# Tuning an antibody against ribonuclease VapC

How does an antibody grip a surface that mixes greasy side chains, charges of both signs and exposed loop backbone? Nonpolar groups need close-fitting cover, while polar groups need new partners when they lose their water. This site on the bacterial ribonuclease VapC poses both problems to an antibody Fv.

Target sequence: MAFLFDTDAVSEALKRRPEPAYLEWLARVPRDEQYASAVTIGEMYRGAFRTDDRRHLVNIEERVLTTITVLPYDTAVARVYGDLHAQLGASNSLIADADLQIAATAVHHGLRLVTGNLKHFARVPGLLVERILAAVKTRP

Starting antibody: VH: QVQLQQSGAELVKPGASVKLSCKASGYTFTNDDMNWVRQRPEQGLEWIGWIHAKYGNIQYNEKFKGKATLTTDTSSSTAYMQLSRLTSEDSAVYFCARVRLPNMTNYWGQGTLVTVSA VL: DIVMTQSPATLSVTPGDRVSLSCRASQSIEDGVHWYQQKSHESPRLLIKYATTRASGIPSRFSGSGSGSDFTLSINSVEPEDVGVYYCQNGLFGPITFGAGTKLELK

All structures and binding effects here are model predictions, not experimental findings. Numbering is sequential along each chain. Antibody residues are marked heavy-chain or light-chain, and the others belong to VapC. Each mutant is built on, and compared with, the template: the best design so far.

## Heavy-chain R100F and light-chain Y50W

Q: What happens when heavy-chain R100F and light-chain Y50W bring in large aromatic rings?

A: Predicted affinity is much lower. In CDR-H3, heavy-chain R100 hydrogen-bonds to the backbone of VapC A122, V124 and L127. Phenylalanine has no side-chain donor and finds no lasting contact. In CDR-L2, light-chain Y50 rests against VapC K119, which the tryptophan only grazes. Either loss could contribute, and the template stays.

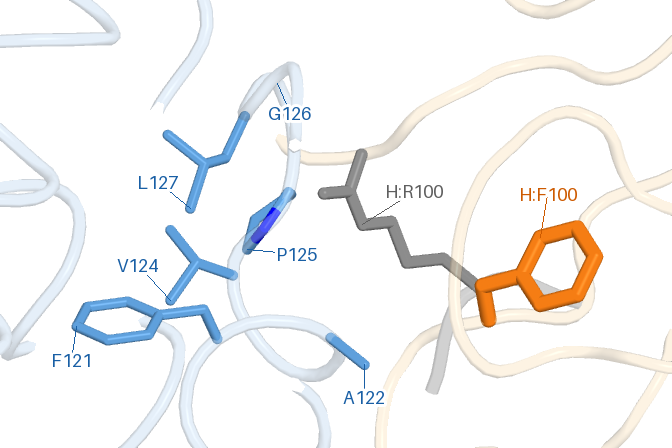
Heavy-chain R100F with VapC A122, V124 and L127, showing the old side chain in gray, the new one in orange and target residues in blue. In every panel, a dashed line is a polar contact in that particular model; the discussion ignores those that don't recur across predictions.

## Heavy-chain N31F and H52F

Q: How do the phenylalanines of heavy-chain N31F and H52F fare?

A: They are expected to hurt badly. In the template, heavy-chain N31 (CDR-H1) lies against VapC Q87, and heavy-chain H52 (CDR-H2) against P125 and G126. The mutant cannot be placed reliably, so its contacts are unknown. Larger, nonpolar rings may fit poorly here, and neither is kept.

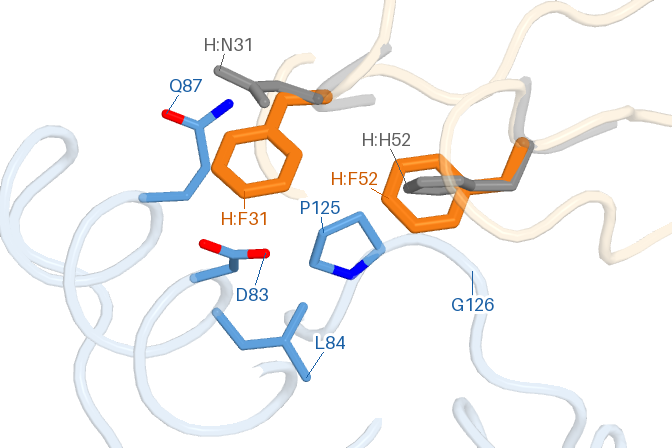
Heavy-chain N31F and H52F with VapC Q87, P125 and G126.

## Heavy-chain D32S and light-chain Y50M

Q: What follows from heavy-chain D32S with light-chain Y50M?

A: The predicted effect is strongly negative. Heavy-chain D32, in CDR-H1, only brushes VapC Q87 and P125, while light-chain Y50 meets K119. The mutant's placement is uncertain. Flexible methionine might cover the lysine less well than a flat ring, but the lost charge could matter too. Both mutations are dropped.

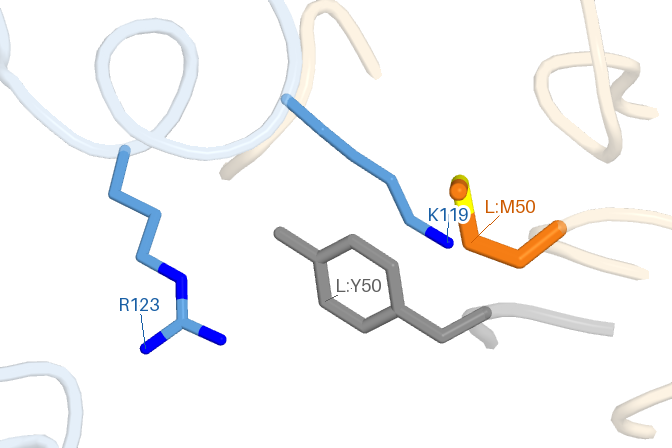
Light-chain Y50M with VapC K119 and R123.

## Heavy-chain R100L and L101F

Q: What does a greasier CDR-H3, with heavy-chain R100L and L101F, do?

A: Predicted affinity is lower. Leucine at heavy-chain 100 loses the arginine's backbone hydrogen bonds and gains no stable contact. Heavy-chain L101 sits against VapC P125, whereas phenylalanine merely skims A122 and R123. Hydrophobic groups pay off when buried, and these seem to find little cover. The template stands.

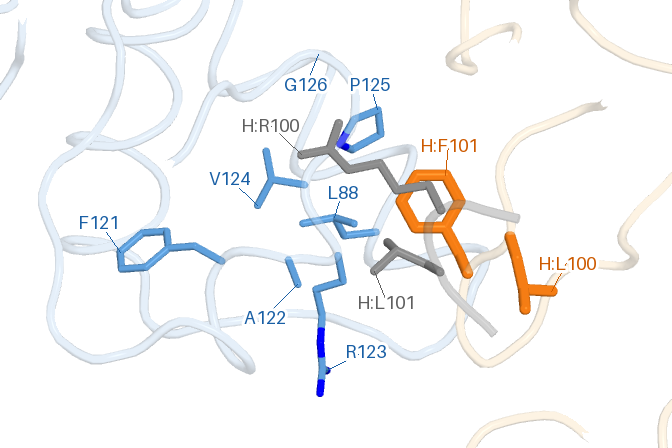
Heavy-chain R100L and L101F with VapC A122, R123, V124 and P125.

## Light-chain Y50W and F93V

Q: What if light-chain Y50W is paired with light-chain F93V?

A: Predicted affinity is higher, and this mutant becomes the template. The partners are unchanged: light-chain W50 lies against VapC K119, and light-chain V93, in CDR-L3, against L118. A broad indole can cover the lysine's hydrocarbon stem, and compact valine may sit more easily beside the leucine. Neither can be credited alone, but Y50W evidently can belong to either a gain or a loss, depending on its company.

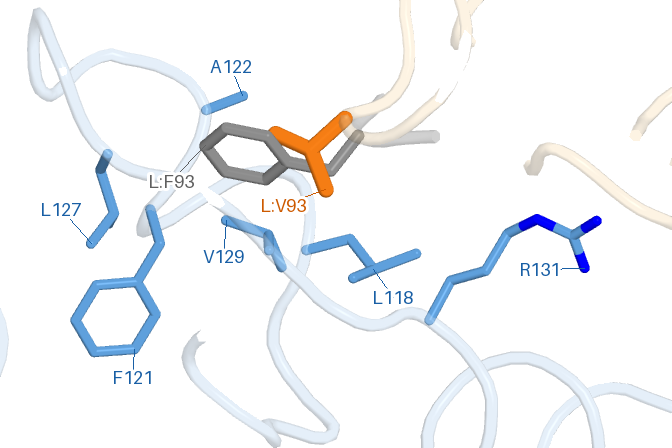
Light-chain F93V with VapC L118, F121 and R131.

## Heavy-chain Y55K and light-chain V93F

Q: How does heavy-chain Y55K perform alongside the reversal light-chain V93F?

A: A large drop in affinity is predicted. Heavy-chain Y55, in CDR-H2, covers VapC V80 and V107 and hydrogen-bonds to D83, while light-chain V93 meets L118. No dependable binding mode emerges. Lysine could in principle pair with D83, but probably covers the valines poorly, and the restored phenylalanine may add to the cost. Neither is adopted.

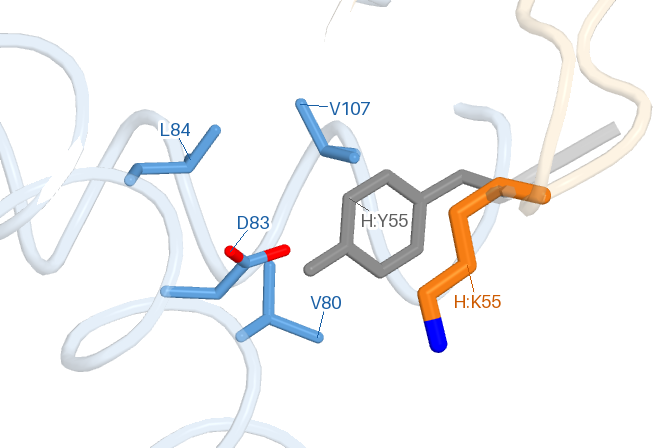
Heavy-chain Y55K, laid onto the template's pose, with VapC V80, D83 and V107.

## Heavy-chain Q59I

Q: Heavy-chain Q59, in CDR-H2, touches VapC L128, so what does heavy-chain Q59I do?

A: It is expected to hurt severely, and the complex is no longer modelled with confidence. Isoleucine looks like a natural partner for leucine, but it branches near the backbone and lacks glutamine's reach and polar tip. Shape or polarity may matter more here than greasiness. Glutamine stays.

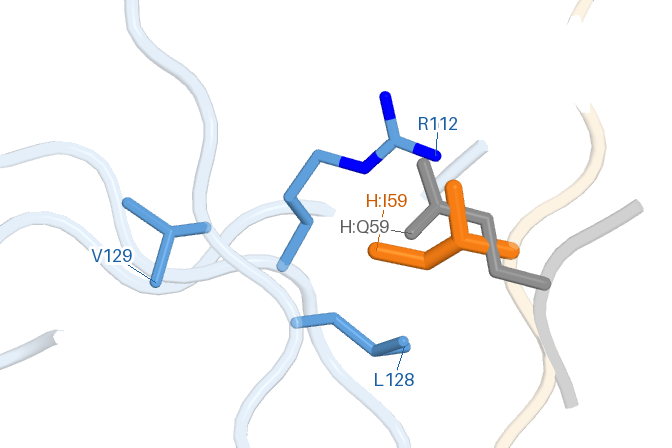
Heavy-chain Q59I with VapC R112, L128 and V129.

## Heavy-chain W50R

Q: What comes of exchanging a ring for a charge with heavy-chain W50R?

A: Predicted affinity is far lower. Heavy-chain W50, in CDR-H2, spreads across VapC G126, L127 and L128, while the arginine mutant has no trustworthy placement. A flexible, charged chain is probably a poor substitute for a rigid face against this uncharged stretch. The template keeps tryptophan.

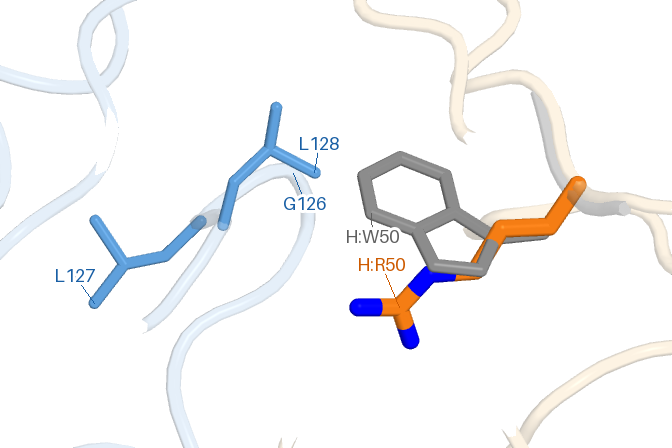
Heavy-chain W50R with VapC G126, L127 and L128.

## Heavy-chain F29L and light-chain V93F

Q: What results from combining heavy-chain F29L with light-chain V93F?

A: The predicted effect is negative, so both are set aside. Heavy-chain position 29, in CDR-H1, has no lasting target contact with either residue. Light-chain F93 gives up valine's contact with VapC L118 and only brushes R131. This fits a preference for valine, though F29L could also disturb its own loop.

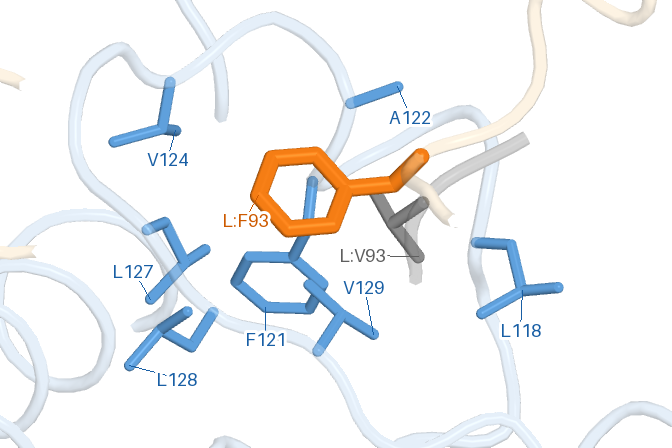
Light-chain V93F with VapC L118, F121 and L127.

## Heavy-chain H52Q and light-chain W50Q

Q: How do two glutamines, heavy-chain H52Q and light-chain W50Q, compare with the rings they replace?

A: Predicted affinity is much lower. Heavy-chain H52 leans on VapC P125 and G126, and light-chain W50 on K119. The mutant's position is unresolved. Glutamine can hydrogen-bond but offers less flat surface, which may matter at either spot. Both rings remain.

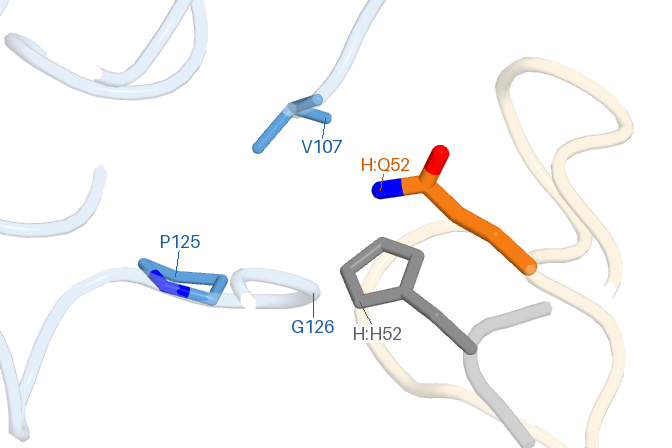
Heavy-chain H52Q with VapC V107, P125 and G126.

## Heavy-chain R100N and light-chain Q27G

Q: What happens when heavy-chain R100N and light-chain Q27G shorten two side chains?

A: The pair is expected to help and forms the new template. In the outgoing template, heavy-chain R100 only grazes VapC L127, so it has little to lose. Light-chain Q27, in CDR-L1, gives up a hydrogen bond to R131. Neither new residue holds the target steadily, but heavy-chain P102 now settles against VapC L88 and P125. CDR-H3 may be seating itself better, though the two mutations' roles cannot be separated.

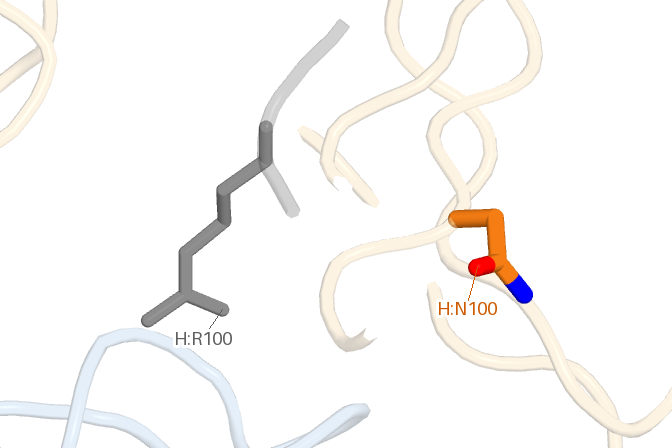
Heavy-chain R100N, with the old binder laid onto the new pose and no target residue close enough to draw.

## Heavy-chain P102Y and N103Q

Q: How does CDR-H3 respond to heavy-chain P102Y and N103Q?

A: The predicted effect is strongly negative. Tyrosine meets VapC R123 instead of the proline's partners, L88 and P125. Glutamine loses the hydrogen bond from heavy-chain N103 to VapC S91. Proline's constrained ring and asparagine's shorter reach may both suit this loop, and both are retained.

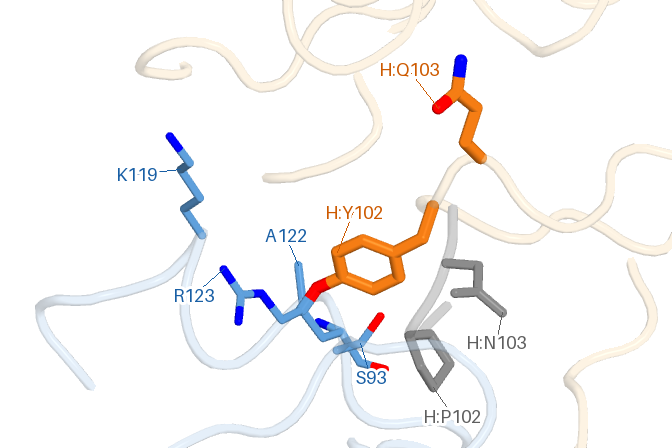
Heavy-chain P102Y and N103Q, with the old binder laid onto the new pose, near VapC S93, A122 and R123.

## Heavy-chain N57F and light-chain D31P

Q: What is the effect of heavy-chain N57F with light-chain D31P?

A: They are expected to hurt greatly. Heavy-chain N57 (CDR-H2) hydrogen-bonds to the backbone of VapC V107 and G126, and light-chain D31 (CDR-L1) forms a salt bridge with K119. The mutant has no reliable fit, but neither new side chain could supply those polar interactions. The template is unchanged.

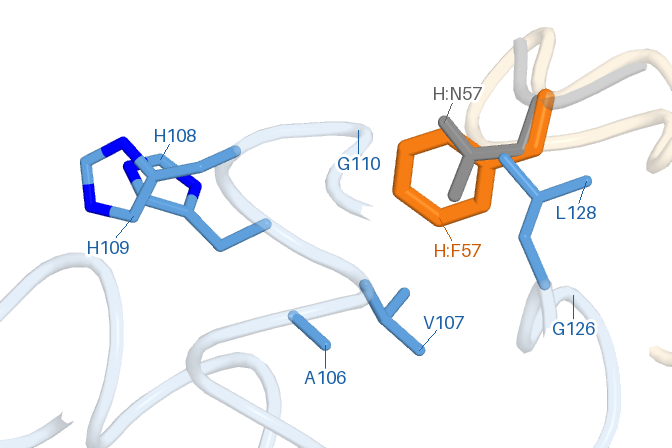
Heavy-chain N57F, laid onto the template's pose, with VapC V107, G110 and G126.

## Heavy-chain N31K and Y55F

Q: Where do heavy-chain N31K and Y55F lead?

A: Predicted affinity is far lower, and neither carries forward. Heavy-chain K31 still touches VapC Q87. Heavy-chain F55 keeps V80 and V107 and adds L84, but lacks the hydroxyl that bonds to D83. That lost bond is a plausible cause, although the added lysine may contribute.

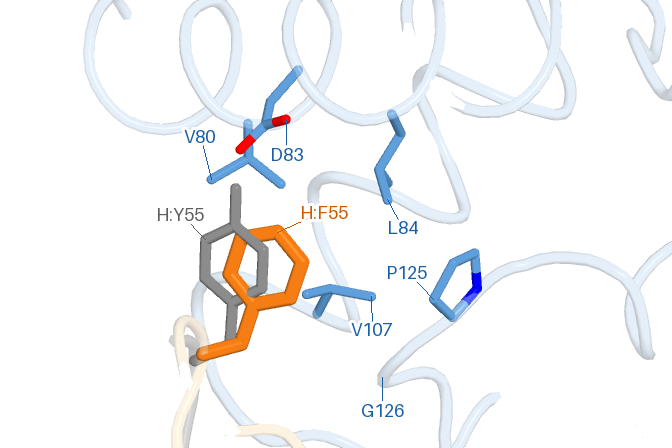
Heavy-chain Y55F with VapC V80, D83, L84 and V107.

## Heavy-chain N106T

Q: What does heavy-chain N106T, at the base of CDR-H3, change?

A: Predicted affinity is higher, and the mutation joins the template. Neither residue has a lasting target contact, so the contacts do not explain the gain. An effect on loop shape is possible.

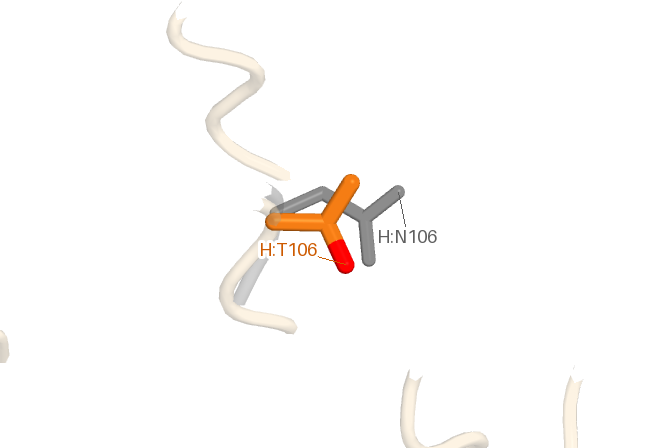
Heavy-chain N106T, with no target residue close enough to draw.

## The resulting design

The best design carries heavy-chain R100N and N106T with light-chain Q27G, Y50W and F93V. Its interface is modelled with confidence, and its predicted affinity is much higher than at the start.

Final antibody: VH: QVQLQQSGAELVKPGASVKLSCKASGYTFTNDDMNWVRQRPEQGLEWIGWIHAKYGNIQYNEKFKGKATLTTDTSSSTAYMQLSRLTSEDSAVYFCARVNLPNMTTYWGQGTLVTVSA VL: DIVMTQSPATLSVTPGDRVSLSCRASGSIEDGVHWYQQKSHESPRLLIKWATTRASGIPSRFSGSGSGSDFTLSINSVEPEDVGVYYCQNGLVGPITFGAGTKLELK

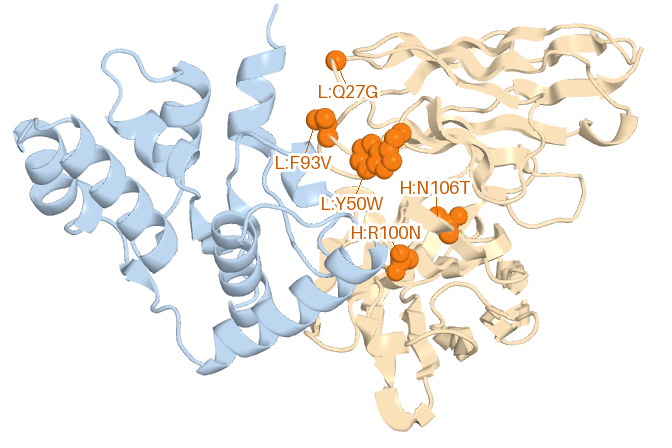
The final complex, with VapC pale blue, the antibody pale orange and the mutated side chains as orange spheres.

## What VapC asks of a binder

The predictions favor rings at heavy-chain W50 and H52 over the VapC loop from P125 to L128, with heavy-chain Q59 beside L128. Heavy-chain Y55 offers a ring for V80 and V107 and a hydroxyl for D83, which also pairs with heavy-chain K54. Short polar side chains complete this face: heavy-chain D33 and N57 bond to target backbone, N31 to Q87, and N103 to S91. Heavy-chain P102 fits against L88 and P125.

Around VapC L118 and K119, the models favor aliphatic light-chain L92 and V93, aromatic light-chain W50 and acidic light-chain D31. They also favor small polar residues at heavy-chain 100 and 106, despite no steady target contact.

The clearest predicted warnings are against arginine at heavy-chain 50 and isoleucine at heavy-chain 59. Less certainly, because those mutations come in pairs, the predictions advise against adding aromatic bulk to CDR-H3 or removing the polar partners of VapC D83, K119 and the loop backbone.